# Mutating a minibinder against a ribosomal subunit interface protein

The target was the ribosomal subunit interface protein from Candidatus Komeilibacteria.

Target sequence: MEYQVYSKNVFVTDSLSEYLRMKMAHIDKLSVNPIACRVDVSRDAHHRKGEVFRIEINMTVPNRLLRIVEVQSDMRAAIDIATDKLLEQLKKYKSKAIDLRRGFSRLFKRQRRNSR

Starting binder: PEEEMERALRRLVAKMRRYSRRGEMNAESAKEIVRLFGIALARFVRAGGPDSLAEEFIGRFLDQLLKYFAPTEEDVRELMRVFGETLRRYMN

Predicted complex (target, then binder):
């Protein structure tokens, strides 16, 4: 999956980029065809400690924008939580695919009984 | 009848791709495509197509549609309504 990474007040090292890529790979397994995916990482400029690391993921799929925002005391923790939440939201969309398949099959079978 | 259904499905997938490229794959476009699929499926069954193959076409159609459209709960209800209404109208 292709996505764009933007940063403010935080250095995105090769190690951090690879970590993000690893976590985002789980989303590729869902076979969703996103139109766009943007990842914004930042650090609070006014505080040295605490929950100062922020990640925002904006994934555009047909007919919807999925937005996740997480703030944590550690950037990798923010990535973990945000990508897990994104995966959960995408699984909810996939469960609707199952509902459609079952519903279409049921409607077809009902109509076949009524047509005969 | 099977060859006609295969052609119809190919045309619908091409239509999905075109809508997707244009940013026009939305709830209204999805309902239109489901209606067209329902009409084609009804013709297939009326021409003597077996029910088991019709179920396979349903699965293949939805697999393709969901590559290009992520439905809400409301969209699921509306697509099912359109499909059911189309089958009632065209399978008699």
């Amino acid at each position: 999956m292709e996505y764009q990474v933007y940063s403010k007040n935080v250095f995105v090292t090769d190690s951090l980029s690879e970590y993000l890529r690893m976590k985002m790979a789980h989303i590729d397994k869902l076979s969703v065809n996103p139109i766009a995916c943007r990842v914004d990482v930042s650090r609070d400029a006014h505080h040295r400690k605490g929950e100062v690391f922020r990640i925002e993921i904006n994934m555009t799929v047909p007919n919807r924008l999925l937005r996740i925002v997480e703030v944590q005391s550690d950037m990798r923790a923010a990535i973990d939580i945000a990508t897990d939440k994104l995966l959960e939201q995408l699984k909810k969309y996939k469960s609707k695919a199952i509902d459609l398949r079952r519903g279409f099959s049921r409607l077809f079978k009902r109509q076949r009984r009524n047509s005969r | 009848p099977e060859e006609e259904m295969e052609r119809a499905l190919r045309r619908l997938v091409a239509k999905m791709r075109r809508y997707s490229r244009r940013g026009e794959m939305n709830a209204e476009s999805a309902k239109e495509i489901v209606r067209l699929f329902g009409i084609a499926l009804a013709r297939f069954v009326r021409a003597g197509g077996p029910d088991s193959l019709a179920e396979e076409f349903i699965g293949r159609f939805l697999d393709q549609l969901l590559k290009y459209f992520a439905p809400t709960e409301e969209d699921v209800r509306e697509l099912m309504r359109v499909f059911g209404e189309t089958l009632r109208r065209y399978m008699n």

All structures and binding changes here came from prediction, with nothing measured.

## A70F and P71V

The A70F/P71V variant was predicted to bind more avidly than the starting binder. Both original loop residues had only grazed the target. F70 nestled against target V61, R64, L66, L90 and Y93 and formed backbone hydrogen bonds with N63 and R64, while V71 met target Y93 and K96. Covering this largely hydrophobic patch probably helped, though the credit could not be divided. This design became the current lead.

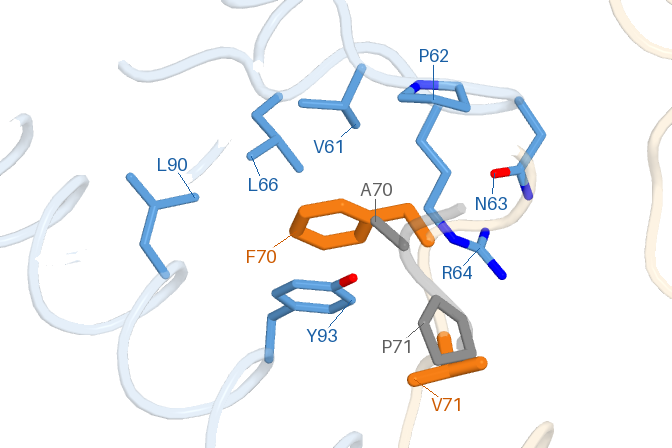
A70F and P71V near target V61, R64 and Y93, with old side chains gray, new ones orange and target residues blue. Throughout, dashed lines are the polar contacts of just the one model drawn; the text follows the consensus of the predictions, so the two can differ.

## F83M and R88D

Given F83M and R88D, predicted binding stayed about level. In helix 4, methionine kept the phenylalanine's contacts with target F104 and L107, suggesting that a flexible hydrophobe could substitute for the ring. Position 88 only brushed target Q111 with either charge. Neither mutation was kept.

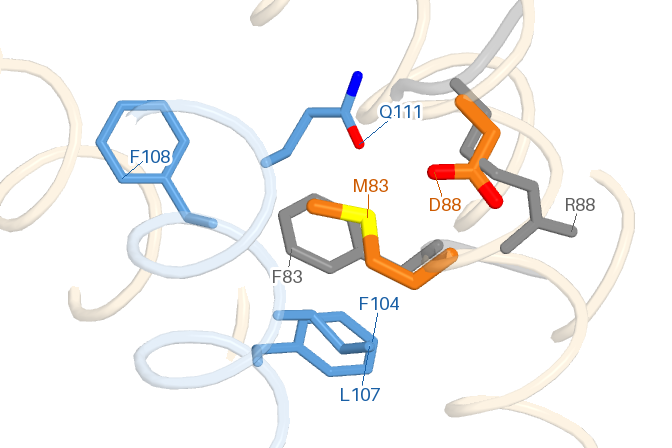
F83M and R88D with target F104, L107 and Q111.

## V71R and T72N

With V71R and T72N in the loop, computed binding went down sharply. V71 had rested against target Y93 and K96, whereas arginine hardly reached K96, perhaps repelled by its like charge. N72 gave up threonine's contact with target R64, and binder F70 lost its backbone hydrogen bond to target N63. The current lead stood.

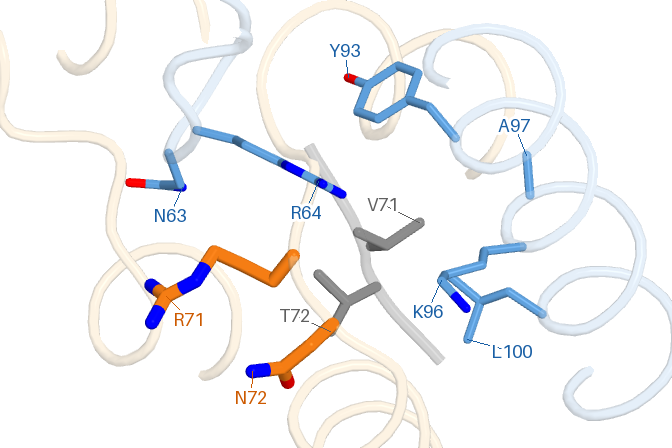
V71R and T72N near target R64, Y93 and K96.

## L66D and F69L

L66D and F69L seemed unfavorable to predicted binding and were dropped. Binder L66, in helix 3, traded its contact with target A97 and backbone hydrogen bond to Y93 for an aspartate salt bridge to K94. Loop residue 69 still touched target N63, but binder F70 and V71 lost some packing. The salt bridge may not have repaid the lost hydrophobic contact.

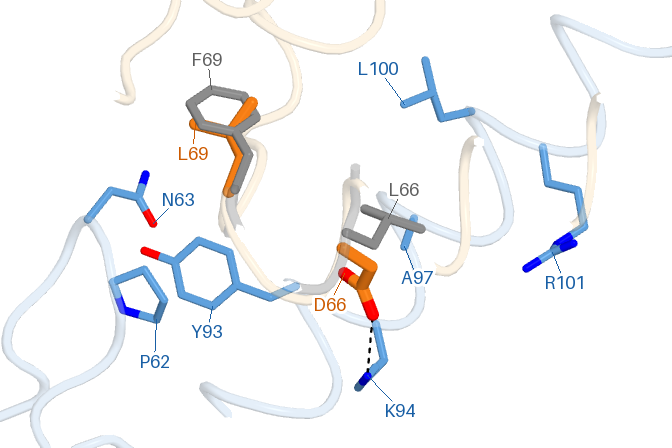
L66D and F69L near target N63, K94 and A97.

## F69Y and V71P

Carrying F69Y and V71P, the binder was expected to be weaker than the current lead, which stayed. Tyrosine preserved the contact with target N63, while the restored proline touched target Y93 but no longer K96. That hinted at a role for valine, although the new hydroxyl could also have mattered.

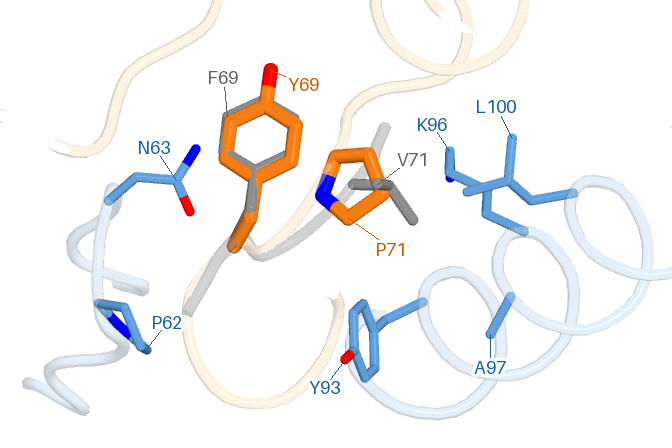
V71P and F69Y near target N63, Y93 and K96.

## T72N and M91R

After T72N and M91R, the binder was predicted to bind tighter, and this design became the current lead. The contacts did not explain why. N72 only skimmed target R64, which threonine had contacted, and R91, near the C-terminus, gave up methionine's packing against target F108, Q111 and R112. Binder L66 gained target R101, but other contacts were lost. Since T72N was tolerated here, V71R looked the likelier cause of the earlier drop.

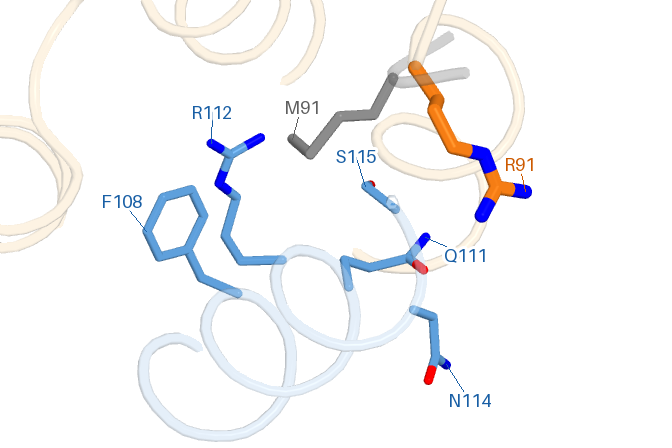
M91R near target F108, Q111 and R112.

## F70T and V71L

The F70T/V71L variant was predicted to bind far less avidly than the current lead and was discarded. F70 had covered target V32, V61, P62 and Y93. Threonine reached only R64 and the N63 backbone, while L71 swapped valine's packing against target K96 for a backbone hydrogen bond. Uncovering the hydrophobic patch plausibly hurt, but the leucine may have too.

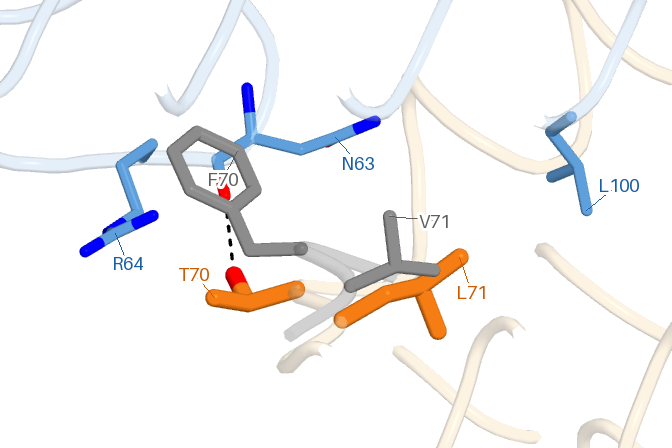
F70T and V71L near target N63 and R64, with the old binder laid onto the new pose.

## G84F and L87K

Modelled binding, given G84F and L87K in helix 4, held about steady. F84 added contact with target L107, and K87 still lay against target F108 and Q111, presumably using its hydrocarbon stem as leucine had. The extra contact brought no net gain, and neither mutation was kept.

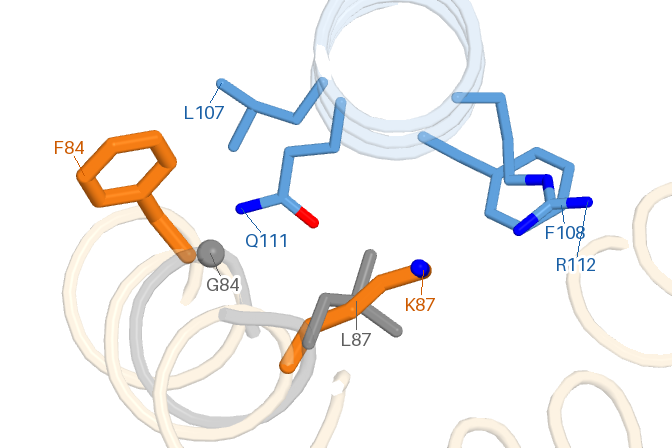
L87K and G84F with target L107, F108 and Q111.

## N72D and R91M

With N72D and R91M, predicted binding stayed put. D72 formed a salt bridge with target R64, and the restored methionine again met target F108 and Q111. Arginine at 91 therefore looked dispensable, at least alongside D72. The current lead was unchanged.

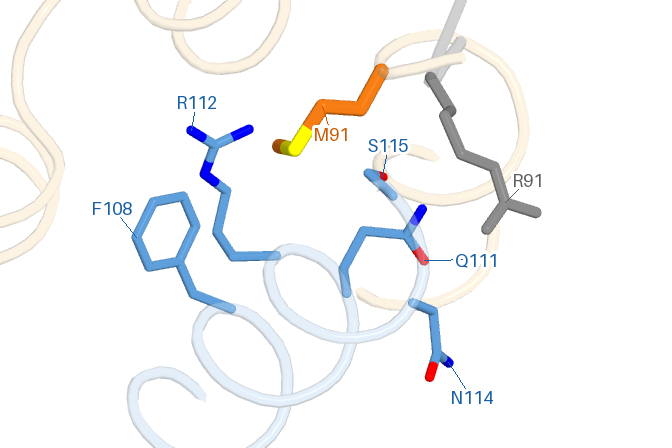
R91M near target F108 and Q111.

## L41M and R88F

L41M and R88F appeared inconsequential for computed binding and were not kept. In helix 2, methionine contacted target F108 as the similarly sized leucine had. F88 made less contact with target Q111 than arginine, suggesting that this edge position contributed little.

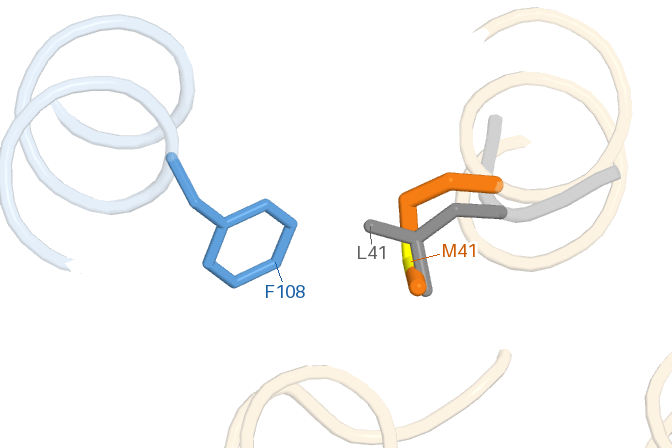
L41M beside target F108.

## L41F and L62Q

Carrying L41F and L62Q, the design was a weaker predicted binder than the current lead and was set aside. F41 still met target F108. In helix 3, Q62 kept leucine's neighbors, target L100, R101 and F104, and hydrogen-bonded to the backbone there. Burying a polar amide may have cost more than those bonds returned, though the bulkier F41 could have contributed.

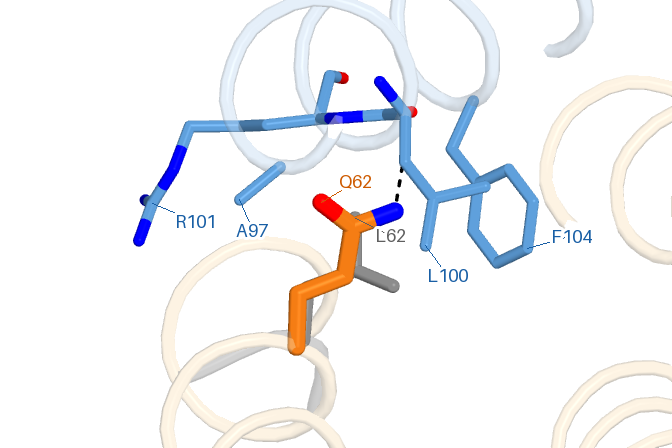
L62Q among target L100, R101 and F104.

## L62H and D63F

After L62H and D63F, the binder was expected to bind more loosely. H62 hydrogen-bonded to the backbone of target A97 but lost F104. F63 found no stable partner, forfeiting aspartate's salt bridge to target R101. Either loss could have explained the result, and the current lead stood.

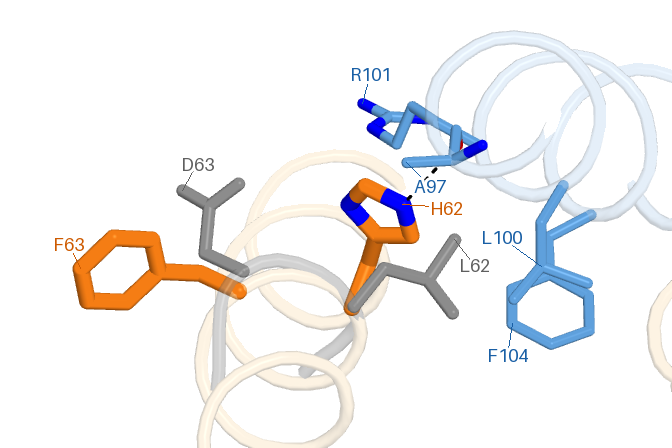
L62H and D63F near target A97, R101 and F104.

## F69M and F70A

The F69M/F70A variant was predicted to bind much less avidly than the current lead and was dropped. M69 largely let go of target N63. A70 made backbone hydrogen bonds with target P62 and R64 and touched Y93, but missed V32 and V61. As with threonine, hydrogen bonds apparently could not replace the ring.

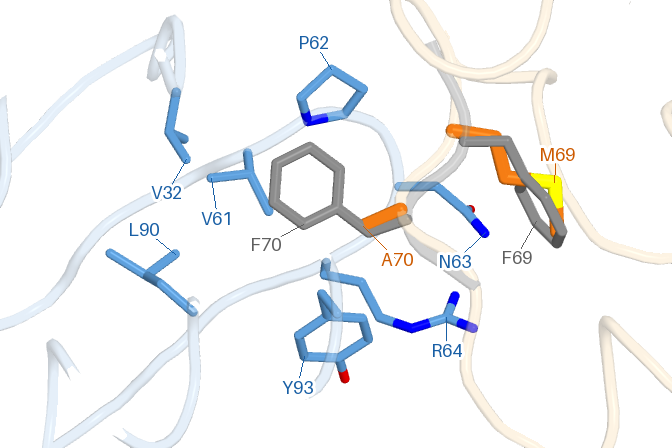
F70A and F69M near target V32, V61, P62 and Y93.

## V71L and E73D

Given V71L and E73D, predicted binding fell steeply, so neither was kept. The contacts offered no clear reason: L71 extended beyond target K96 to Y93, A97 and L100, and D73, in helix 4, added a salt bridge to K96. Both designs containing V71L fared much worse, so leucine may have suited the loop poorly, but it was never tested alone.

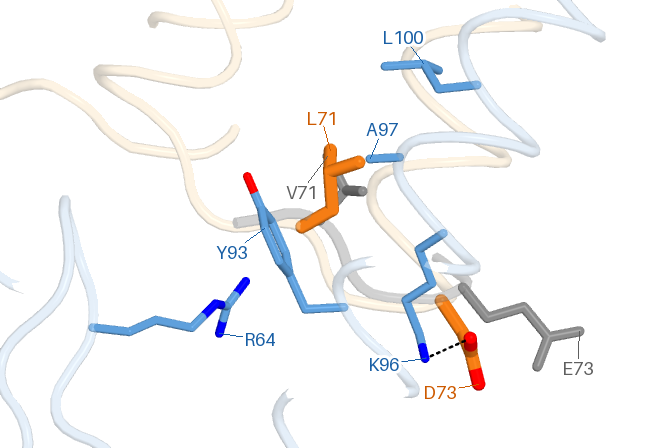
V71L and E73D near target Y93, K96 and L100.

## Y68V and R88E

With Y68V and R88E, modelled binding hardly moved. Position 68, in helix 3, only grazed target P62 and N63 with either side chain, and E88 lost arginine's contact with target Q111. Both positions seemed peripheral, and the current lead stayed.

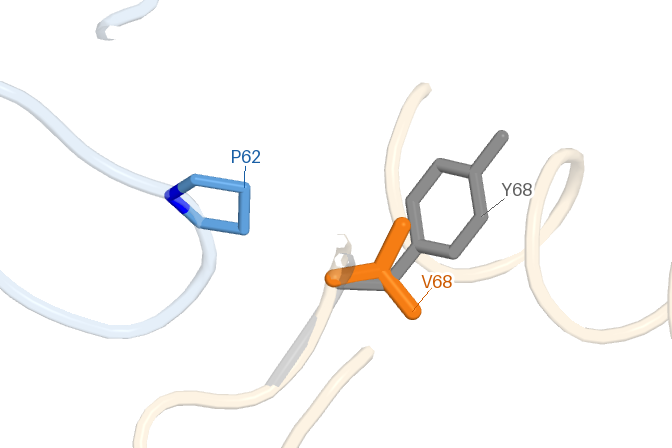
Y68V beside target P62.

## F61A and R91A

F61A and R91A seemed neutral for predicted binding and were not adopted. F61, in helix 3, had only brushed target F104, so alanine gave up little there. A91 settled against target Q111, again suggesting that the arginine was not essential.

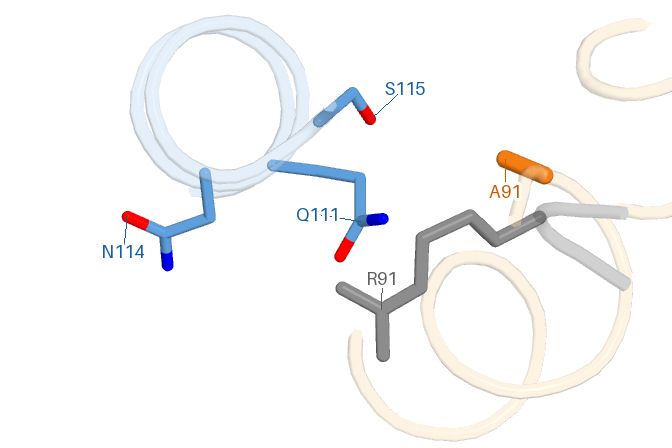
R91A near target Q111 and S115.

## L79V and R91K

Carrying L79V and R91K, the binder was computed to be weaker than the current lead, which remained. V79, in helix 4, still touched target L100 and F104, and K91 stayed as marginal as arginine. Given the tolerance seen at 91, the likelier cause was the shorter valine filling its hydrophobic site less well.

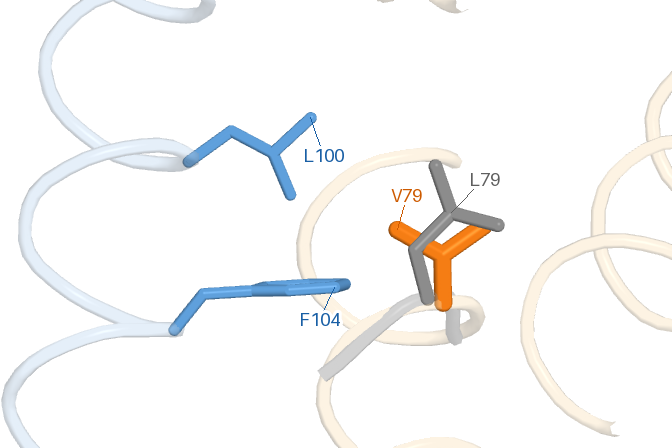
L79V beside target L100 and F104.

## L62K and F69W

After L62K and F69W, the binder was predicted to bind far more loosely, and both were discarded. Its placement on the target was too uncertain to read new contacts. Lysine would have put a positive charge by target L100, R101 and F104, a plausible penalty, but the larger ring replacing F69 beside target N63 could also have interfered.

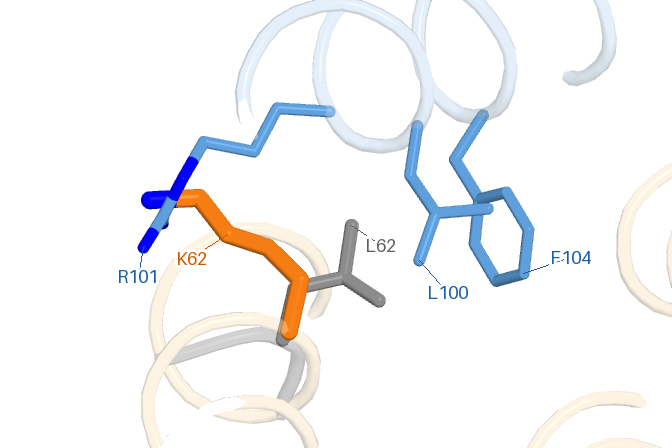
L62K near target L100, R101 and F104, with the variant laid onto the earlier design's pose.

## D51S and Y68R

The D51S/Y68R variant was expected to bind about as well as the current lead and was not kept. In helix 3, serine replaced aspartate's salt bridge to target R112 with a hydrogen bond and still touched F108, so a neutral polar group seemed adequate. R68 remained as peripheral as tyrosine.

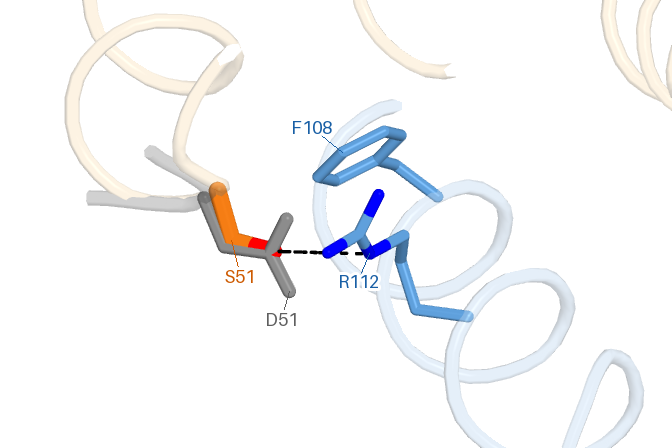
D51S beside target F108 and R112.

## What the predictions favored

The best design carried A70F, P71V, T72N and M91R. It was predicted to bind far better than the starting binder, with a confidently modelled interface.

Final binder: PEEEMERALRRLVAKMRRYSRRGEMNAESAKEIVRLFGIALARFVRAGGPDSLAEEFIGRFLDQLLKYFFVNEEDVRELMRVFGETLRRYRN

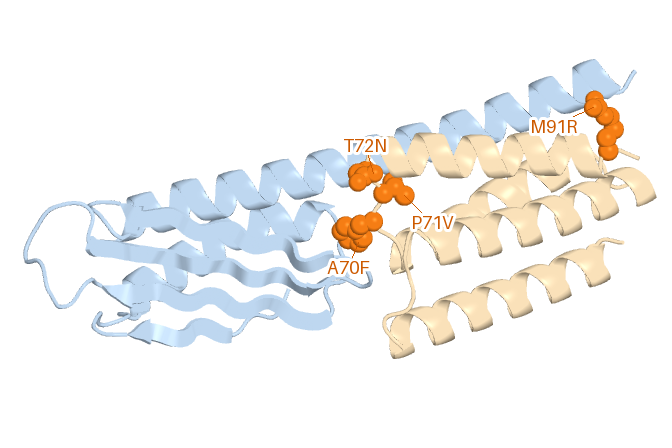
The final complex, with the target pale blue, the binder pale orange and the changed side chains as orange spheres.

The predictions favored a hydrophobic face against target L100, F104, L107 and F108, supplied by binder V34, L41, V45, A54, I58, L62, V76, L79, M80, F83 and L87, several of which were never varied. Leucine was preferred at 62 and 79, while methionine was tolerated at 41 and 83. In the loop, the favored arrangement was phenylalanine at 70 against target V32, V61, P62 and Y93, flanked by F69 and V71.

Around that core, binder D63 paired with target R101, D75 with target R64, and either aspartate or serine at 51 with target R112. Binder positions 68, 88 and 91 accepted varied side chains.

Because mutations came in pairs, individual blame remained an inference. Still, the predictions argued against polar or charged residues at binder position 62, aspartate at 66, small residues at 70, larger ones at 71 and a shorter one at 79, even where the replacement brought a new hydrogen bond or salt bridge.